# Designing a minibinder against a Megamonas acyltransferase

The target, an acyltransferase from Megamonas: MYFIKIFIRDFIKELLTNKIINKIPCYFIRKLFYKNVLKINIKKSASIHTGCYIYPSLSRGGDIGENSIINRYCTLDYRGGLNIGKNVNISPEVAIYTAGHMINSPTFESYGKSVTIDDYVWIGSRAMVMPGCKIGKGAVILPGAVVTSDVEEFTVVGGIPAKKIGNRIKNLNYNLNWNPMFV

The starting binder, 68 residues long: DEEVEKILSELFDDKEKRELALELIKGESEEAKNQFLFTMKVYKSFGFDLSDEFIENAYEVMQDYFNN

Structure prediction before any mutation:
């Protein structure tokens, strides 16, 4: 029984999700798979575009809040937990990791640490978010940044490693609300 | 209509599932019905079990798209 469950998980991860489902143009079909098979709680009008690579966790889902947009070719790692708020805009080719290995482990021990991306966060193209980071409400991650620590709400960060370079206005109330069938 | 009921009879042996699906979509546009039925066919062709929860979730996904 345990060995069979490992096979099913690996099959879903390696074949269905990332080699077949993520290439299907109709979001209606992809969204249903992500909700029912991967147990990702995708809220109203939220979208995961084509080409995203998903590291699934069948025992651990996560939220994607209302109206949030995850653009094409992102990496979404649920192995350590991932929660995404509402009206979050994640630009193309962003990678979010929630698992890694301990630097000082003589046996290369792995770990999981959750990532939280709060409401109204904007993550620029090709940015990377490392395990365990909490990205505060309204923060902006500039393109190409590597986020290695928590990001304060309503700040702009950039660079490698990402550092604060500015502030954002606090009265954000937009609705991204872009949910086309073919993305 | 007759085509919708025919497709549902091919998807579900269980009368209760056919009635659930029909009741959910009966007030929807022809395009919405077609997308719902197409999605059911795709997943059945992959060998997925179309549970009541799955049917209801597919309707919710359809509604979110067509009611925006």

The site is mostly helical. Target residues Y27, F28, I29, L32 and F33 form a hydrophobic stretch, accompanied by L16, I20, I21, V37 and M181. Its polar residues include K31, K35, N36, K39, K44, S45 and N179.

All structures and outcomes here are computed predictions, untested by experiment. Each candidate mutates the reference, meaning the best binder so far, and is compared with it.

1. Consider F54->Y/N57->K/V61->A/N68->T: it hurts predicted binding. Three mutations lie in helix 4 and one at the C-terminus. Neither this candidate nor the start docks convincingly, so contacts cannot explain the decline.

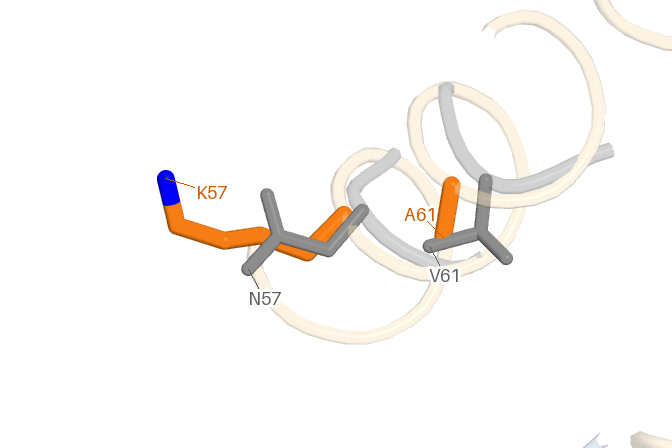
V61->A and N57->K, with the old binder overlaid on the new pose, old side chains gray, new ones orange, and no target residue (otherwise blue) near enough to draw. Here and below, any dashes link polar atoms that lie close in one sampled model; only those that persist from model to model count as bonds in the text.

2. With V42->L/A58->F/V61->D/N68->H, predicted binding gets worse. The set adds bulk to helices 3 and 4 and makes a valine acidic, but the binder's placement remains too uncertain to assign blame.

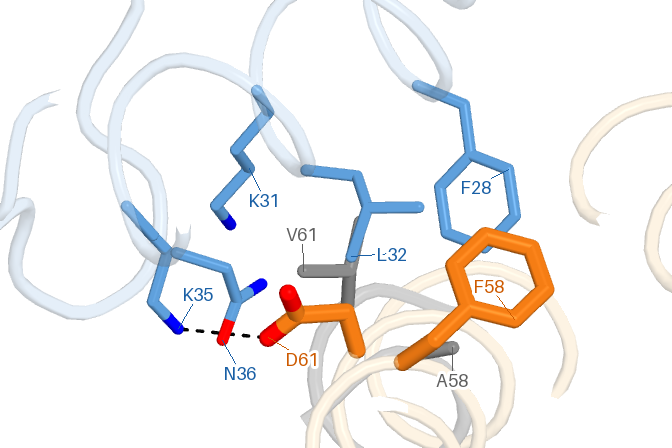
V61->D and A58->F with target F28, K31, L32, K35 and N36.

3. For modelled binding, F54->Y alone is detrimental. It adds just a hydroxyl to a ring in helix 4. Burying a hydroxyl can be costly, though without a reliable pose that is conjecture.

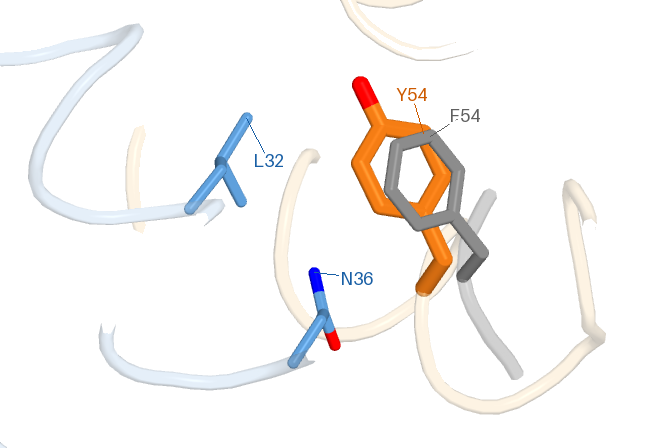
F54->Y with target L32 and N36.

4. Take Y43->A, which is predicted to hurt binding. Helix 3 loses a large aromatic side chain, and docking stays unresolved, leaving no contacts to interpret. The start remains the reference.

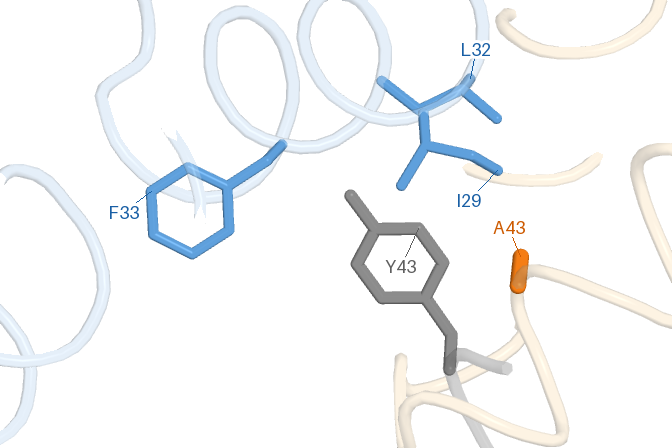
Y43->A with target I29, L32 and F33.

5. When it comes to Y65->M, predicted binding gets far better. The binder now takes a well-defined pose, with M65 in helix 4 resting against target Y27, F28 and M181. Flexible methionine plausibly fits among these hydrophobic groups where a rigid tyrosine cannot. This becomes the reference.

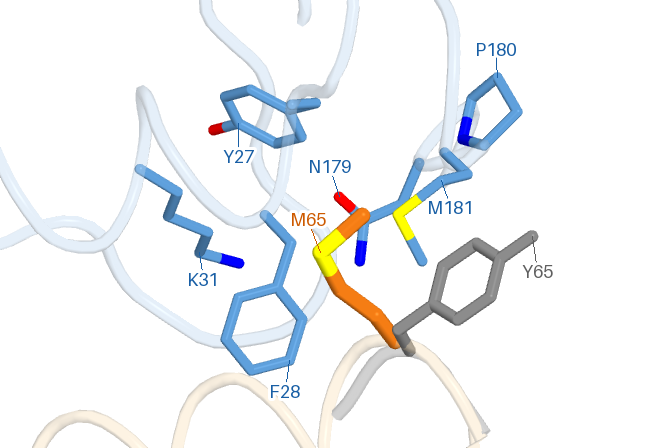
Y65->M with target Y27, F28, K31, N179, P180 and M181.

6. For predicted binding, Y43->H is detrimental. Both rings touch target I29, L32 and F33 and hydrogen-bond to the backbone of I29 and F33. Elsewhere, binder T39, F46 and N57 gain contacts with target L32, L16 and N36 respectively, while binder V61 loses target L32. These exchanges do not clearly explain the decline.

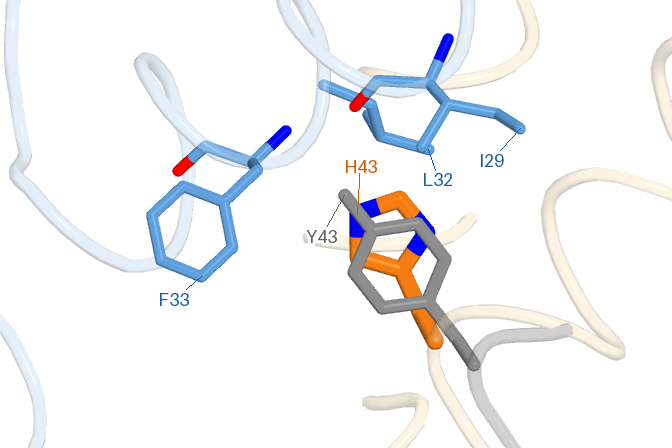
Y43->H with target I29, L32 and F33.

7. Let's talk about T39->S/M40->L/Y43->H/V61->I, which helps predicted binding. Each position keeps its partners: binder S39 meets target F28 and I29, binder L40 grazes target L32, binder H43 retains the backbone hydrogen bonds, and binder I61 lies against target F28, K31, L32 and K35. Binder F46 newly reaches target L16, I20 and I21, and this broader hydrophobic contact may account for the gain. No single mutation can take credit, but notice that a histidine unfavorable alone is accommodated in this company. All four pass into the new reference.

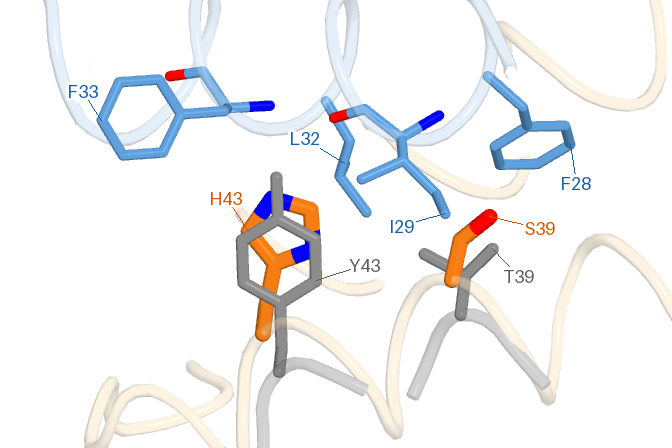
Y43->H and T39->S with target F28, I29, L32 and F33.

8. With S39->I, modelled binding gets far worse. The serine in helix 3 sits against target F28 and I29, whereas the isoleucine variant has no dependable pose. Hydrophobic neighbors might seem to invite isoleucine, but there is probably too little room.

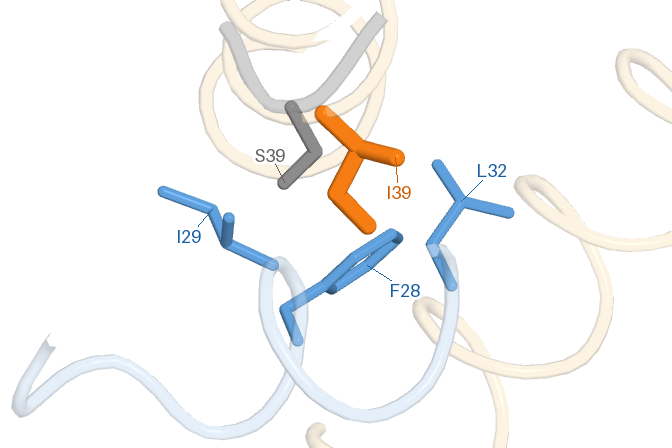
S39->I overlaid on the reference pose, with target F28, I29 and L32.

9. For predicted binding, Q35->L/F38->V/I61->E/M65->L is strongly detrimental. Binder position 35 loses target M181, binder V38 only skims target I29, and binder L65 keeps just a glancing contact with target F28. Binder E61 forms salt bridges with target K31 and K35, but binder H43, E53 and N57 lose their links to target L32, K39 and K35 respectively. The new charge pairs apparently cannot repay so much lost contact.

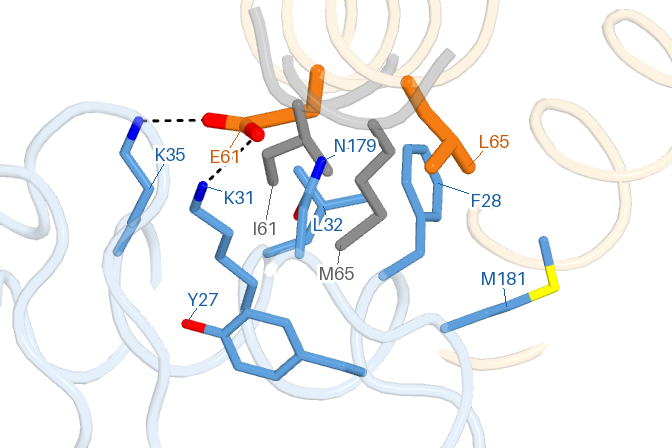
I61->E and M65->L with target Y27, F28, K31, L32, K35 and M181.

10. Consider S39->D: it badly hurts predicted binding. Aspartate touches target F28 and L32 instead of F28 and I29, while binder Q35 loses target M181 and binder M62 loses target F28. Burying a charge here is probably costly. Together with the isoleucine result, this suggests a position suited to small, uncharged residues.

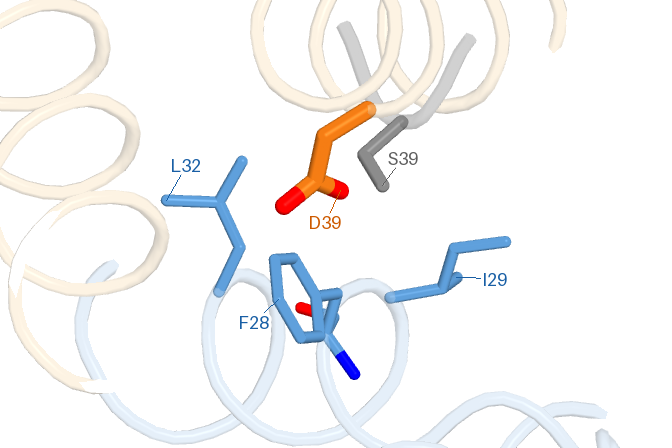
S39->D with target F28, I29 and L32.

11. As for A58->M, computed binding gets much worse. The alanine in helix 4 lies directly against target L32, and with methionine the binder can no longer be placed reliably. A long side chain likely holds the two surfaces apart.

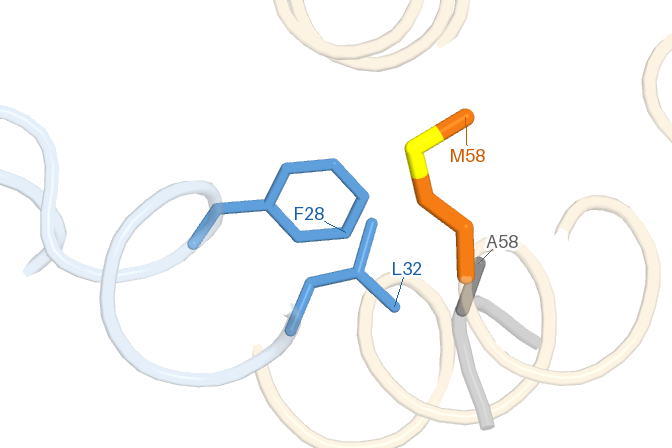
A58->M with target F28 and L32.

12. For predicted binding, E60->D is essentially neutral. The glutamate in helix 4 only brushes target K35, and the shorter aspartate makes no lasting contact. Binder F46 also loses target I21, at little apparent cost. Position 60 seems peripheral, and the reference keeps E60.

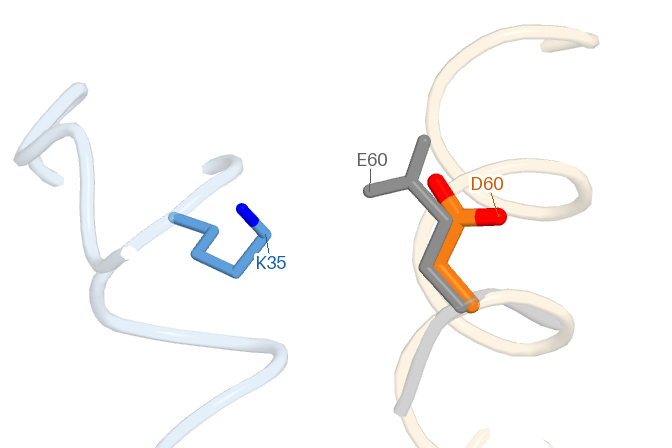
E60->D with target K35.

13. Take V42->E/F48->M/N57->H/F66->I, which greatly hurts modelled binding. In the reference, binder V42 touches target I29, the binder's loop residue F48 covers target L16, F33 and V37, binder N57 hydrogen-bonds to target N36, and binder F66 meets target F28 and M181. The candidate has no settled pose. A charge beside a hydrophobic patch, two missing rings or a disturbed hydrogen bond could each contribute.

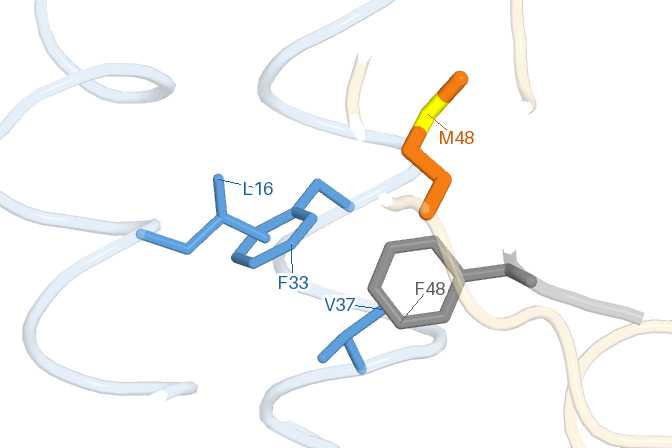
F48->M overlaid on the reference pose, with target L16, F33 and V37.

14. With Q35->H/E53->D/A58->Q/F66->H, predicted binding gets far worse, and docking becomes uncertain. The mutations alter two residues that contact target F28 and M181, shorten the acid paired with target K39, and put a larger, polar group against target L32. Crowding at binder position 58 would agree with candidate 11, though it is not isolated here.

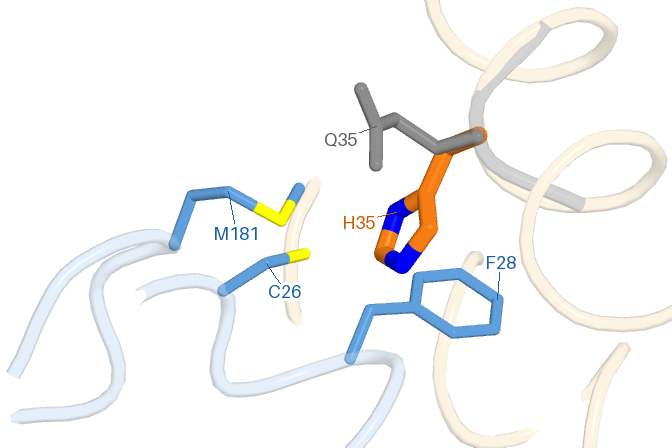
Q35->H overlaid on the reference pose, with target C26, F28 and M181.

15. For computed binding, M62->L is beneficial. Both side chains reach target F28 from helix 4, and the less flexible leucine may fit that ring more snugly. The gain comes despite losing the salt bridge between binder E53 and target K39, which suggests that pair is dispensable. L62 joins the reference.

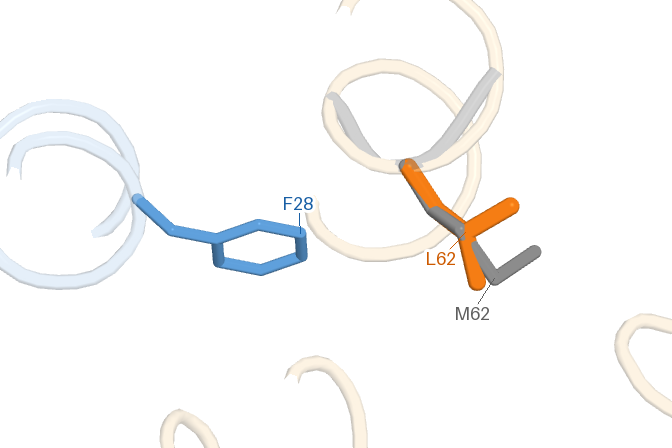
M62->L with target F28.

16. Let's talk about F38->L, which leaves predicted binding about the same. Leucine preserves this helix 3 contact with target I29, so a ring seems unnecessary. Binder S39 gains contact with target I29 and binder N68 hydrogen-bonds to target S45, while binder H43 loses its bond to the target I29 backbone. The reference keeps F38.

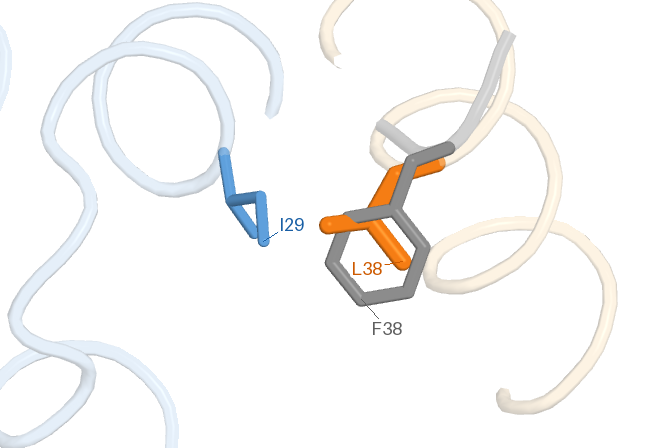
F38->L with target I29.

17. When it comes to F46->M/F54->Y/I61->F/F66->H, modelled binding gets much worse. All four original residues make hydrophobic contacts, involving target L16, I20 and I21 at position 46, target L32 at 54 and 61, and target F28 at 61 and 66. No convincing pose survives the mutations. Added polarity, crowding or the lost ring at 46 could be responsible.

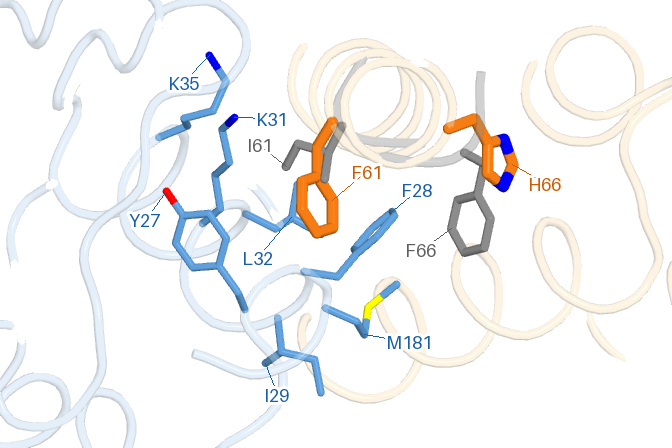
I61->F and F66->H overlaid on the reference pose, with target residues including F28, K31, L32, K35 and M181.

18. For predicted binding, L62->I is strongly detrimental. Isoleucine still touches target F28, and binder E53 even regains its salt bridge with target K39, so the contacts do not explain the drop. Branching next to the backbone may suit the helix or its packing less well than leucine or methionine does.

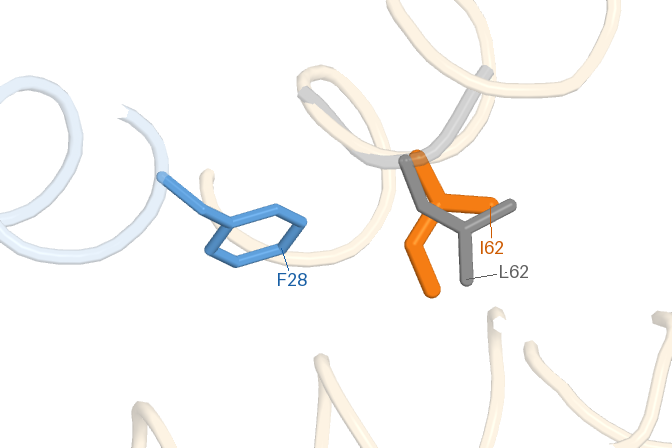
L62->I with target F28.

The best design is candidate 15, which carries T39->S/M40->L/Y43->H/V61->I/M62->L/Y65->M and is predicted to bind far better than the start, with a confidently modelled interface.

Its sequence: DEEVEKILSELFDDKEKRELALELIKGESEEAKNQFLFSLKVHKSFGFDLSDEFIENAYEILQDMFNN

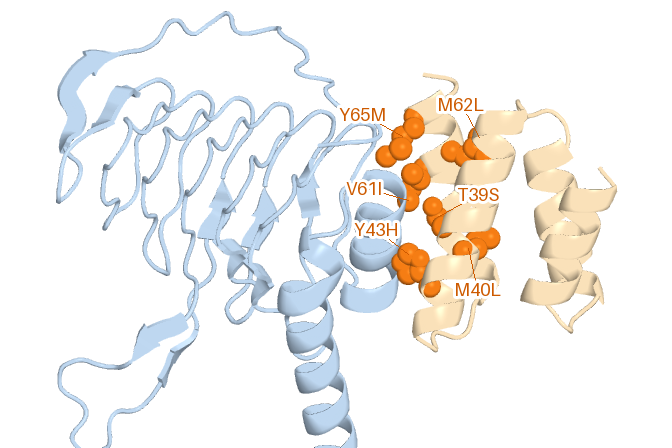
The whole final complex, with the target pale blue, the binder pale orange and side chains that differ from the start as orange spheres.

For this target, the predictions favor a close hydrophobic fit from binder helices 3 and 4 around target F28, I29 and L32. The clearest evidence supports flexible methionine at binder position 65 and leucine at 62, which surround target F28 together with binder Q35, S39, I61 and F66. Binder F38, V42, F46, F48 and F54 extend the nonpolar surface, with leucine tolerated at 38. Polar contacts complete the modelled interface: binder H43 bonds to the target backbone, binder N57 to target N36, and binder D64, never mutated, to target K31, S45 and N179.

The predictions also favor small, uncharged side chains at binder positions 39 and 58. They argue against bulk at either, an acid at 39, isoleucine at 62, and giving up hydrophobic packing in exchange for salt bridges to the target's lysines.